# A minibinder on the surface of a Moraxella DNA methylase

The surface covered by this 64-residue helical binder combined exposed hydrophobic side chains with scattered polar and acidic groups, drawn from helices, a strand and several loops. It belonged to a DNA methylase adenine-specific domain-containing protein from Moraxella, and the sequence used may represent a single domain.

Target sequence: MYNFIKTLTDSKDKTELKTKEFAEVTTPLWLVQKQLDLIPPDERLNLNSKVLDPCTGDGRYLMMYLMNRLTVIKCPNDLYQAISTLHGIELQAVNVARARHNLYLCTKFIAQSKGLAVDFDKVKKILAKNIHQGSFIKKDKK

Starting binder: MKKDKKIAKKLLKKFKNSPYYTVAKRYAFLVIHYEKTDKKRAEKILKELKKFLEEHKDEFPDKN

Here is the predicted structure of the unmutated complex.
Amino acid sequence: MYNFIKTLTDSKDKTELKTKEFAEVTTPLWLVQKQLDLIPPDERLNLNSKVLDPCTGDGRYLMMYLMNRLTVIKCPNDLYQAISTLHGIELQAVNVARARHNLYLCTKFIAQSKGLAVDFDKVKKILAKNIHQGSFIKKDKK
Amino acid sequence: MKKDKKIAKKLLKKFKNSPYYTVAKRYAFLVIHYEKTDKKRAEKILKELKKFLEEHKDEFPDKN
């Protein structure tokens, strides 16, 4: 699954890197995992634990989080629960769409690899609800 | 004394024009997330954020 995620993150649109508004260094996957390692393993493996990516981008943090849960995803309901607890906030609509699509492709990869009969319309609805345009600071005030 | 949440938000503002703002946001969120439920973990993550800032201070856009 790591190599699959890498193919999705390496195909990022160069337009995002050319504008001054997108002059951020994209977080390499090893640094994403280093940040995830700060979360207790039992929390990361618990499908009821909610996670928020305050700057979702192409979805790499959430994709790596989903990969960390792979061993506890044994049936379609486990997959629905795993993605239902993933939440993302992203400033730019183009990145919201990219993150939703990349996570959708990750769920297809998992379903195919594990032989799960997954309802992908349900997957799309969960991702559309949970990954949305917004600002981390505004939502943190509550 | 300042809460870890307030310190993390202050450090995040220092990264605002940095190419590492995304990384700093995730560290700051984790500090905020654990501040009330696992204070030792929040303090560890805050130390990691401070270390990251120091390691990359010369790569900030405002210095280039």
């Amino acid at each position: 699954m790591y190599n699959f995620i890498k193919t999705l993150t390496d195909s990022k649109d160069k337009t995002e890197l050319k504008t001054k508004e997108f002059a951020e260094v994209t977080t390499p996957l090893w640094l994403v995992q280093k940040q995830l390692d700060l979360i207790p393993p039992d929390e990361r493996l618990n499908l009821n634990s909610k996670v928020l990516d305050p700057c979702t981008g192409d979805g790499r943090y959430l994709m790596m989080y989903l990969m960390n849960r792979l061993t506890v995803i044994k049936c379609p309901n486990d997959l629905y629960q795993a993605i239902s607890t993933l939440h993302g906030i992203e400033l730019q609509a183009v990145n919201v769409a990219r993150a939703r699509h990349n996570l959708y492709l990750c769920t297809k990869f998992i379903a195919q690899s594990k032989g799960l009969a997954v309802d992908f319309d349900k997957v799309k609805k969960i991702l559309a609800k949970n990954i949305h345009q917004g600002s981390f600071i505004k939502k943190d005030k509550k | 004394m300042k809460k870890d949440k307030k310190i993390a938000k202050k450090l995040l503002k220092k990264f605002k024009n940095s190419p590492y703002y995304t990384v700093a946001k995730r560290y700051a969120f984790l500090v905020i997330h654990y501040e009330k439920t696992d204070k030792k973990r929040a303090e560890k993550i805050l130390k990691e954020l401070k270390k990251f800032l120091e390691e990359h201070k010369d790569e900030f856009p405002d210095k280039n």

All structures and outcomes here were computed, and none was measured in a laboratory.

The binder's second helix lay across target Gln35, Asp53, Pro54, Cys55 and Phe136, while its third met target Leu38 and Pro40. A script chose the mutations, and each candidate was built on the running best and compared with it. Residues below belong to the binder unless assigned to the target.

## 1. Thr22→Ser and Arg26→Asp

If Thr22→Ser and Arg26→Asp were made, binding would probably be severely compromised. Arg26 had formed a salt bridge with target Asp53 and hydrogen bonds to target Thr27 and the Cys55 backbone, while Thr22 had hydrogen-bonded to target Glu24. The candidate could not be placed reliably. An aspartate facing another carboxylate was a plausible cause, although the serine's share was unknown.

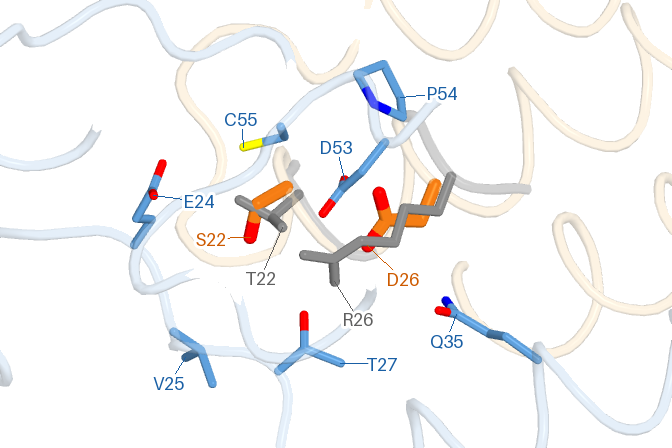
Arg26→Asp and Thr22→Ser near target Glu24, Asp53 and Cys55, with old side chains gray, new ones orange and target residues blue. Dashes in these pictures mark polar contacts in a single prediction; a bond that most other predictions lack is treated as absent in the text.

## 2. Lys25→Asp and Arg41→Tyr

The mutations were Lys25→Asp and Arg41→Tyr, and the predicted hold on the target was far looser. Lys25 had rested on target Pro54 and Cys55, and Arg41 had lain against target Pro40 while hydrogen-bonding to the backbone of target Leu38. No dependable pose emerged. Aspartate lacks lysine's long aliphatic stem and tyrosine lacks arginine's flexible reach, so either could have contributed.

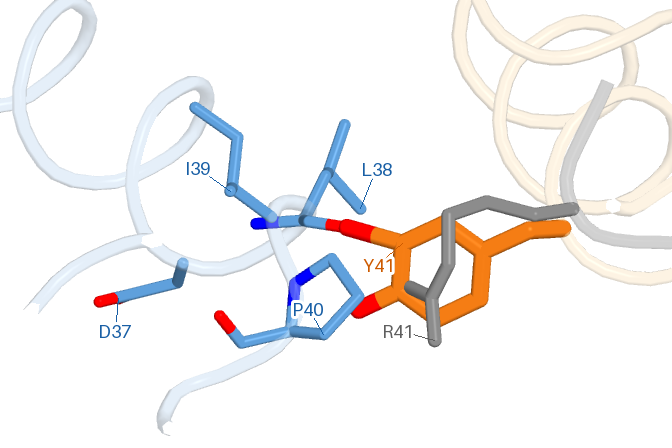
Arg41→Tyr beside target Leu38, Ile39 and Pro40.

## 3. Lys9→Leu and Val23→Ala

In terms of binding, Lys9→Leu with Val23→Ala presumably made the binder superior to the running best. Alanine gave up valine's packing on target Thr27 and Leu31 but kept the backbone hydrogen bond to target Gln35. Phe52 now reached target Leu31, while Tyr34 left target Pro40. Lys9 had only grazed target Asp140, and leucine made no lasting contact. The smaller residue at 23 may have let the helices settle differently. Both mutations were carried forward.

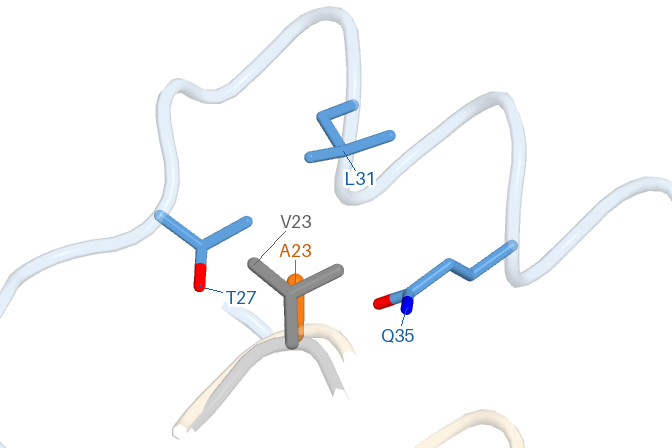
Val23→Ala beside target Thr27, Leu31 and Gln35.

## 4. Ser18→Thr and Phe29→His

With Ser18→Thr and Phe29→His, binding would probably be improved. Histidine packed on target Leu52, Pro54 and Phe136, as phenylalanine had, so this hydrophobic patch accepted a smaller, more polar ring. Thr18 brushed target Phe22, where serine had made no steady contact. These small differences did not explain the gain. The candidate became the running best.

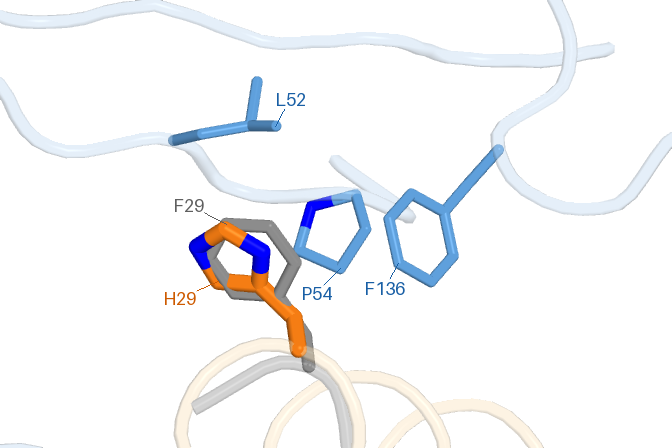
Phe29→His against target Leu52, Pro54 and Phe136.

## 5. Ala23→Val, His33→Tyr and Ile45→Phe

Under Ala23→Val, His33→Tyr and Ile45→Phe, the modelled hold became much looser. Valine regained target Thr27 and Leu31 but lost the bond to target Gln35. Position 33 moved from the edge of target Glu43 onto target Leu52, and Phe45 stayed on target Leu38. The pose shifted: despite new contacts elsewhere, Thr22, Arg26 and Tyr27 lost their packing on target Cys55, Pro54 and Leu38, respectively. The combined bulk may have displaced the binder.

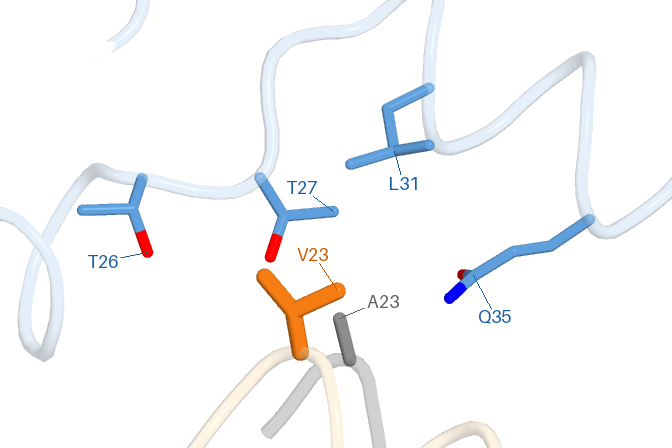
Ala23→Val near target Thr27, Leu31 and Gln35.

## 6. Tyr20→Phe and Tyr21→Asp

Tyr20→Phe and Tyr21→Asp presumably left the binder on par with the running best. Position 20 had no steady partner before or after. Tyr21 had packed against target Asp140 and hydrogen-bonded to it, and aspartate did neither, suggesting that this contact was dispensable. Neither mutation was kept.

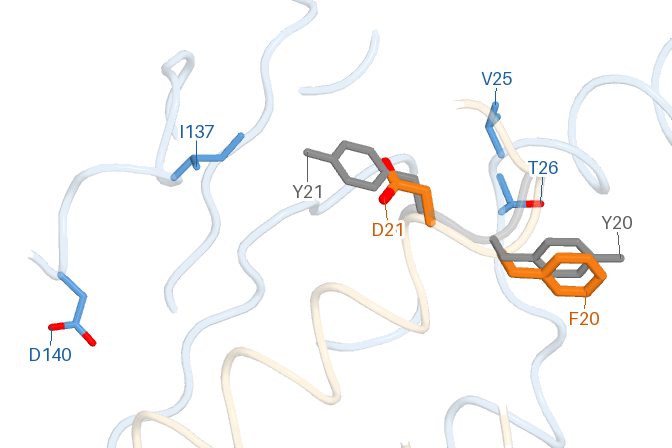
Tyr21→Asp and Tyr20→Phe near target Val25, Ile137 and Asp140.

## 7. Lys2→Ser, Lys10→Arg and Lys25→Met

Were Lys2→Ser, Lys10→Arg and Lys25→Met introduced, binding would probably be improved. Positions 2 and 10 made no sustained contact in either form. Methionine preserved lysine's packing on target Pro54, Cys55 and Phe136 while surrendering a salt bridge to target Asp140. An uncharged chain may have suited these nonpolar neighbours better, though that mutation was not isolated. All three entered the running best.

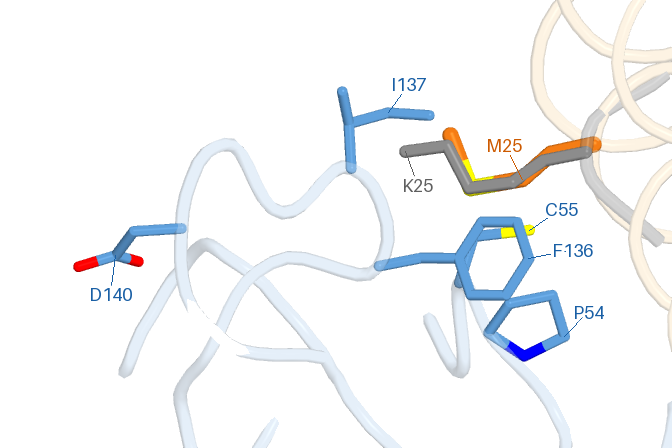
Lys25→Met among target Pro54, Cys55, Phe136 and Asp140.

## 8. Arg26→His and Arg41→Tyr

The changes were Arg26→His and Arg41→Tyr, and the computed grip was far looser. Histidine replaced the salt bridge to target Asp53 with a hydrogen bond and still packed on target Pro54 and Tyr61, but it no longer reached target Thr27 or Cys55. Thr22 also lost a bond to target Thr27, although Lys5 and His33 gained polar contacts. Tyr41 reproduced arginine's contacts with target Leu38 and Pro40, yet removed another positive charge near an acidic surface.

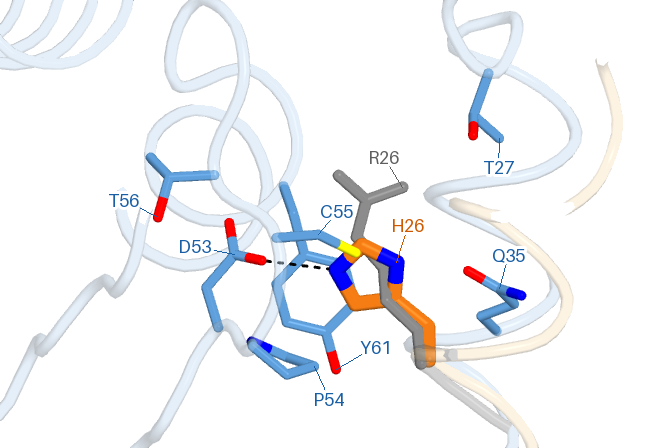
Arg26→His near target Thr27, Asp53, Cys55 and Tyr61.

## 9. Leu12→Val and Glu48→Gln

For binding, Leu12→Val with Glu48→Gln presumably made the binder inferior to the running best. Leu12 had packed on target Ile137, which the shorter valine scarcely reached, although Met25 picked up that contact. Position 48 skimmed target Lys34 and Leu38 in both forms. Reduced hydrophobic cover or weaker attraction to the lysine could have explained the decline.

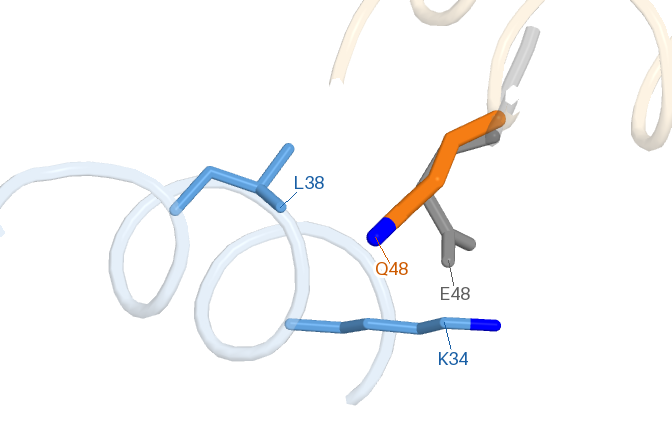
Glu48→Gln beside target Lys34 and Leu38.

## 10. Tyr27→Ala and Tyr34→Leu

If Tyr27→Ala and Tyr34→Leu were made, binding would probably be badly compromised. Tyr27 had covered target Gln35 and Leu38, and Tyr34 had both packed against target Glu43 and hydrogen-bonded to it. The candidate had no trustworthy placement. Alanine offers little packing surface and leucine has no hydroxyl, so two supports were probably removed at once.

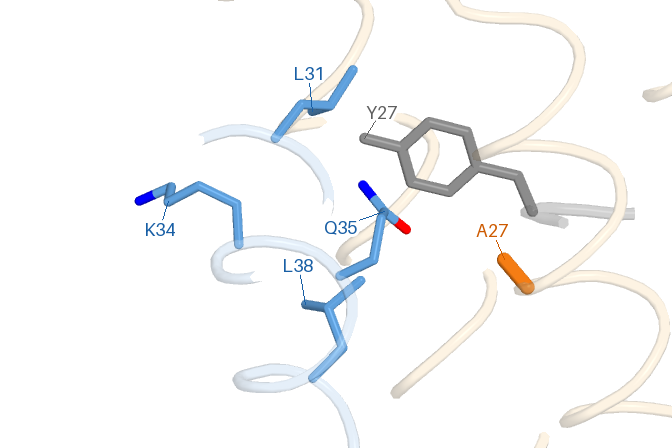
Tyr27→Ala near target Gln35 and Leu38.

## 11. Arg26→His, Lys44→Ile and Ile45→Val

With Arg26→His, Lys44→Ile and Ile45→Val, the predicted hold was neither tighter nor looser. His26 again hydrogen-bonded to target Asp53 while losing target Thr27 and Cys55. Position 44 stayed clear of the target, Val45 retained target Leu38, and Met25, His33 and Glu48 gained contacts. Histidine at 26 was therefore tolerable here, which cast suspicion on Tyr41 in candidate 8, unless the companion mutations had compensated. The running best was unchanged.

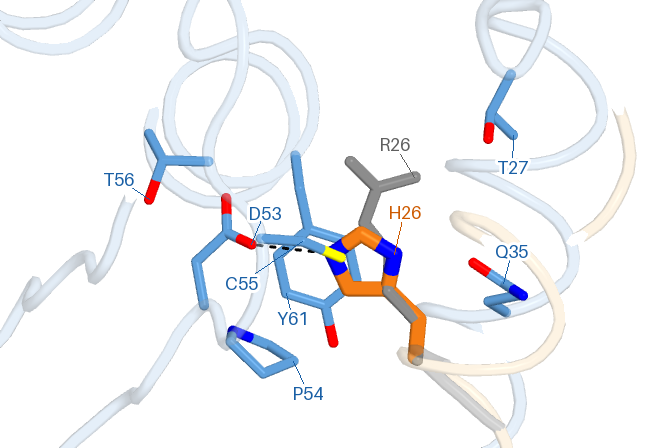
Arg26→His beside target Asp53, Pro54 and Tyr61.

## 12. Met25→Phe, Arg26→Tyr and Arg41→Pro

Met25→Phe, Arg26→Tyr and Arg41→Pro presumably made a binder far inferior to the running best. No convincing complex was obtained. Rigid rings replaced the flexible chains that had fitted around target Pro54 and Cys55, removing the charge that paired with target Asp53. Proline could not donate arginine's hydrogen bond to target Leu38 and may have disturbed the third helix.

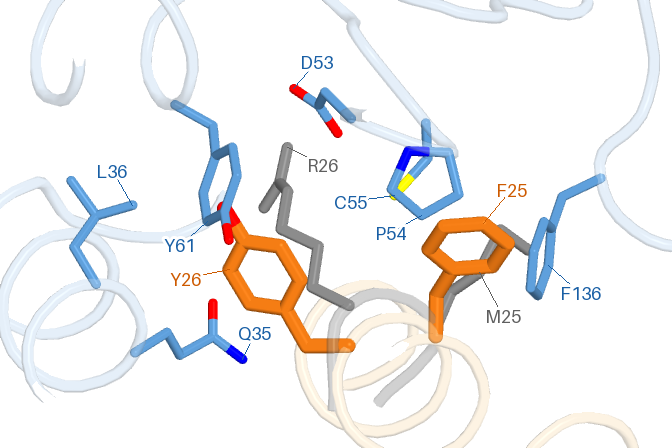
Arg26→Tyr and Met25→Phe, laid onto the earlier design's pose, near target Asp53, Pro54, Cys55 and Phe136.

## 13. Arg26→Gln, Tyr34→Gln and Arg41→Lys

Given Arg26→Gln, Tyr34→Gln and Arg41→Lys, binding would probably be greatly compromised. Gln26 made much the same contacts as His26 had. Gln34 kept the hydrogen bond to target Glu43 without the ring's packing, and Lys41 stayed on target Pro40 but lost the bond to the backbone of target Leu38. Polar replacements thus preserved only part of each interaction, and the losses may have accumulated.

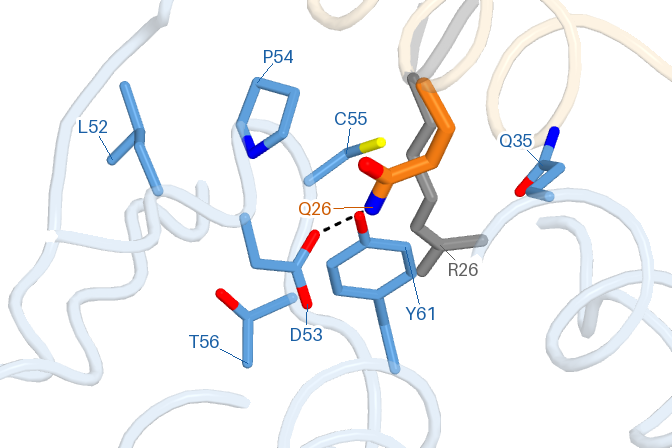
Arg26→Gln near target Asp53, Pro54 and Tyr61.

## 14. His29→Gln and Glu48→Asn

The mutations were His29→Gln and Glu48→Asn, and the expected hold was about the same. Glutamine packed on target Leu52, Pro54 and Phe136, suggesting that position 29 did not require a ring. Asn48 lost glutamate's faint contact with target Lys34. That tolerance of a neutral residue at 48 made Leu12→Val the likelier liability in candidate 9. The pair was not retained.

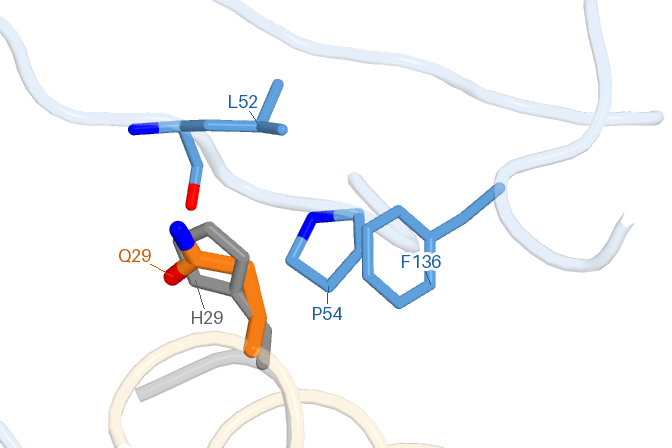
His29→Gln against target Leu52, Pro54 and Phe136.

## 15. Leu30→Ala and Tyr34→Glu

As a binding partner, the candidate carrying Leu30→Ala and Tyr34→Glu was presumably far inferior to the running best. Its position on the target was uncertain. Leu30 had packed on target Ile39, which alanine was probably too short to cover. Glutamate put a negative charge where tyrosine had hydrogen-bonded to target Glu43, inviting repulsion.

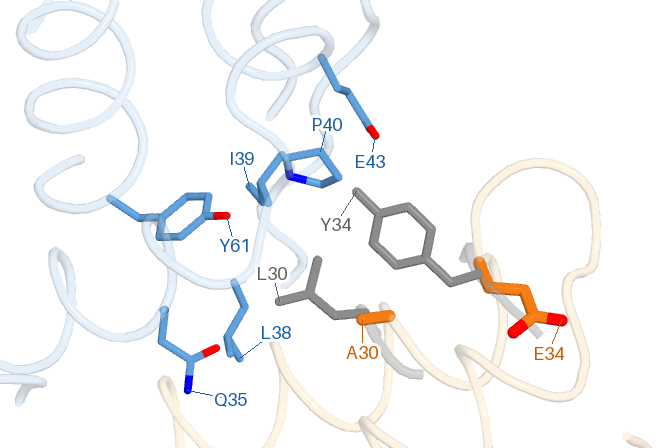
Tyr34→Glu and Leu30→Ala near target Ile39, Pro40 and Glu43.

## 16. Leu30→Phe and Arg41→Lys

If Leu30→Phe and Arg41→Lys were made, binding would probably be heavily compromised. Phenylalanine extended leucine's contact with target Ile39 to target Gln35, Leu38 and Tyr61, and lysine kept arginine's contacts with target Leu38 and Pro40. The contacts alone did not explain the loss. The ring may have crowded the site, or lysine may have been a poor substitute for the broad guanidinium group.

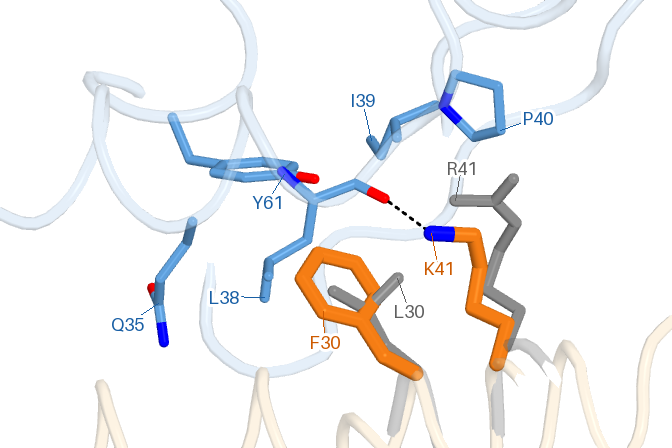
Leu30→Phe and Arg41→Lys near target Leu38, Ile39, Pro40 and Tyr61.

## 17. Ala23→Asn, Arg26→Phe and His29→Trp

Ala23→Asn, Arg26→Phe and His29→Trp gave a predicted hold that was much looser. Asparagine added hydrogen bonds to target Thr27, Gln35 and Tyr61, and tryptophan added packing on target Val51. Phe26 lay against target Gln35, Leu36, Val51 and Tyr61, abandoning arginine's salt bridge and hydrogen bonds. Leaving target Asp53 without that partner may have outweighed the additions, though crowding was also possible.

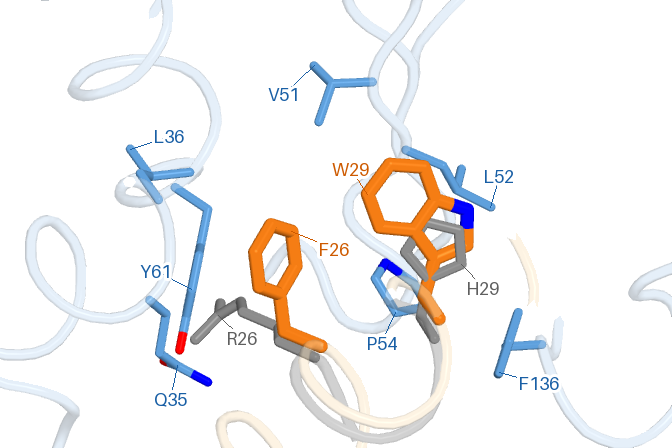
Arg26→Phe and His29→Trp near target Val51, Leu52, Tyr61 and Phe136.

## What the target asks of a binder

The overall best was candidate 7, with a confidently modelled interface and far better predicted binding than the starting design. It carried Lys2→Ser, Lys9→Leu, Lys10→Arg, Ser18→Thr, Val23→Ala, Lys25→Met and Phe29→His.

Final binder: MSKDKKIALRLLKKFKNTPYYTAAMRYAHLVIHYEKTDKKRAEKILKELKKFLEEHKDEFPDKN

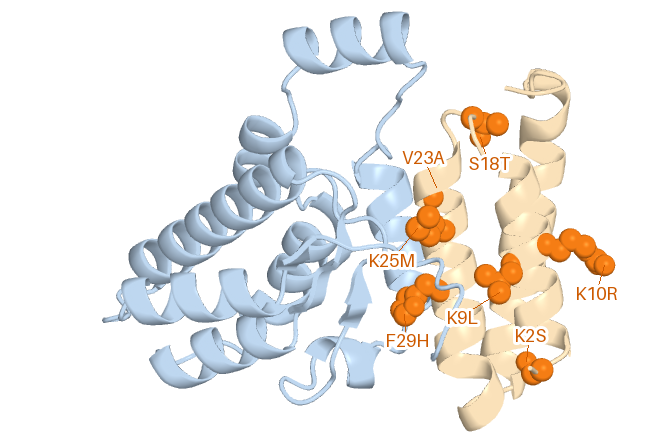
The final complex, with the target pale blue, the binder pale orange and side chains that differ from the start shown as orange spheres.

Because mutations always came in groups, each preference remained an inference. The predictions favored Arg26 facing target Asp53, with histidine tolerated in one setting, and Arg41 at target Leu38 and Pro40; every candidate that replaced Arg41 fared far worse. They also favored tyrosine at 27 over target Gln35 and Leu38, and at 34 beside target Glu43.

Elsewhere the predictions favored moderate size: alanine at 23, methionine at 25, histidine or glutamine at 29, leucines at 12 and 30 against target Ile137 and Ile39, and isoleucine or valine at 45. They disfavored acidic residues at 25, 26 and 34, the trimming of hydrophobic supports, and bulkier aromatic replacements in the centre of the interface, even when these touched more of the target.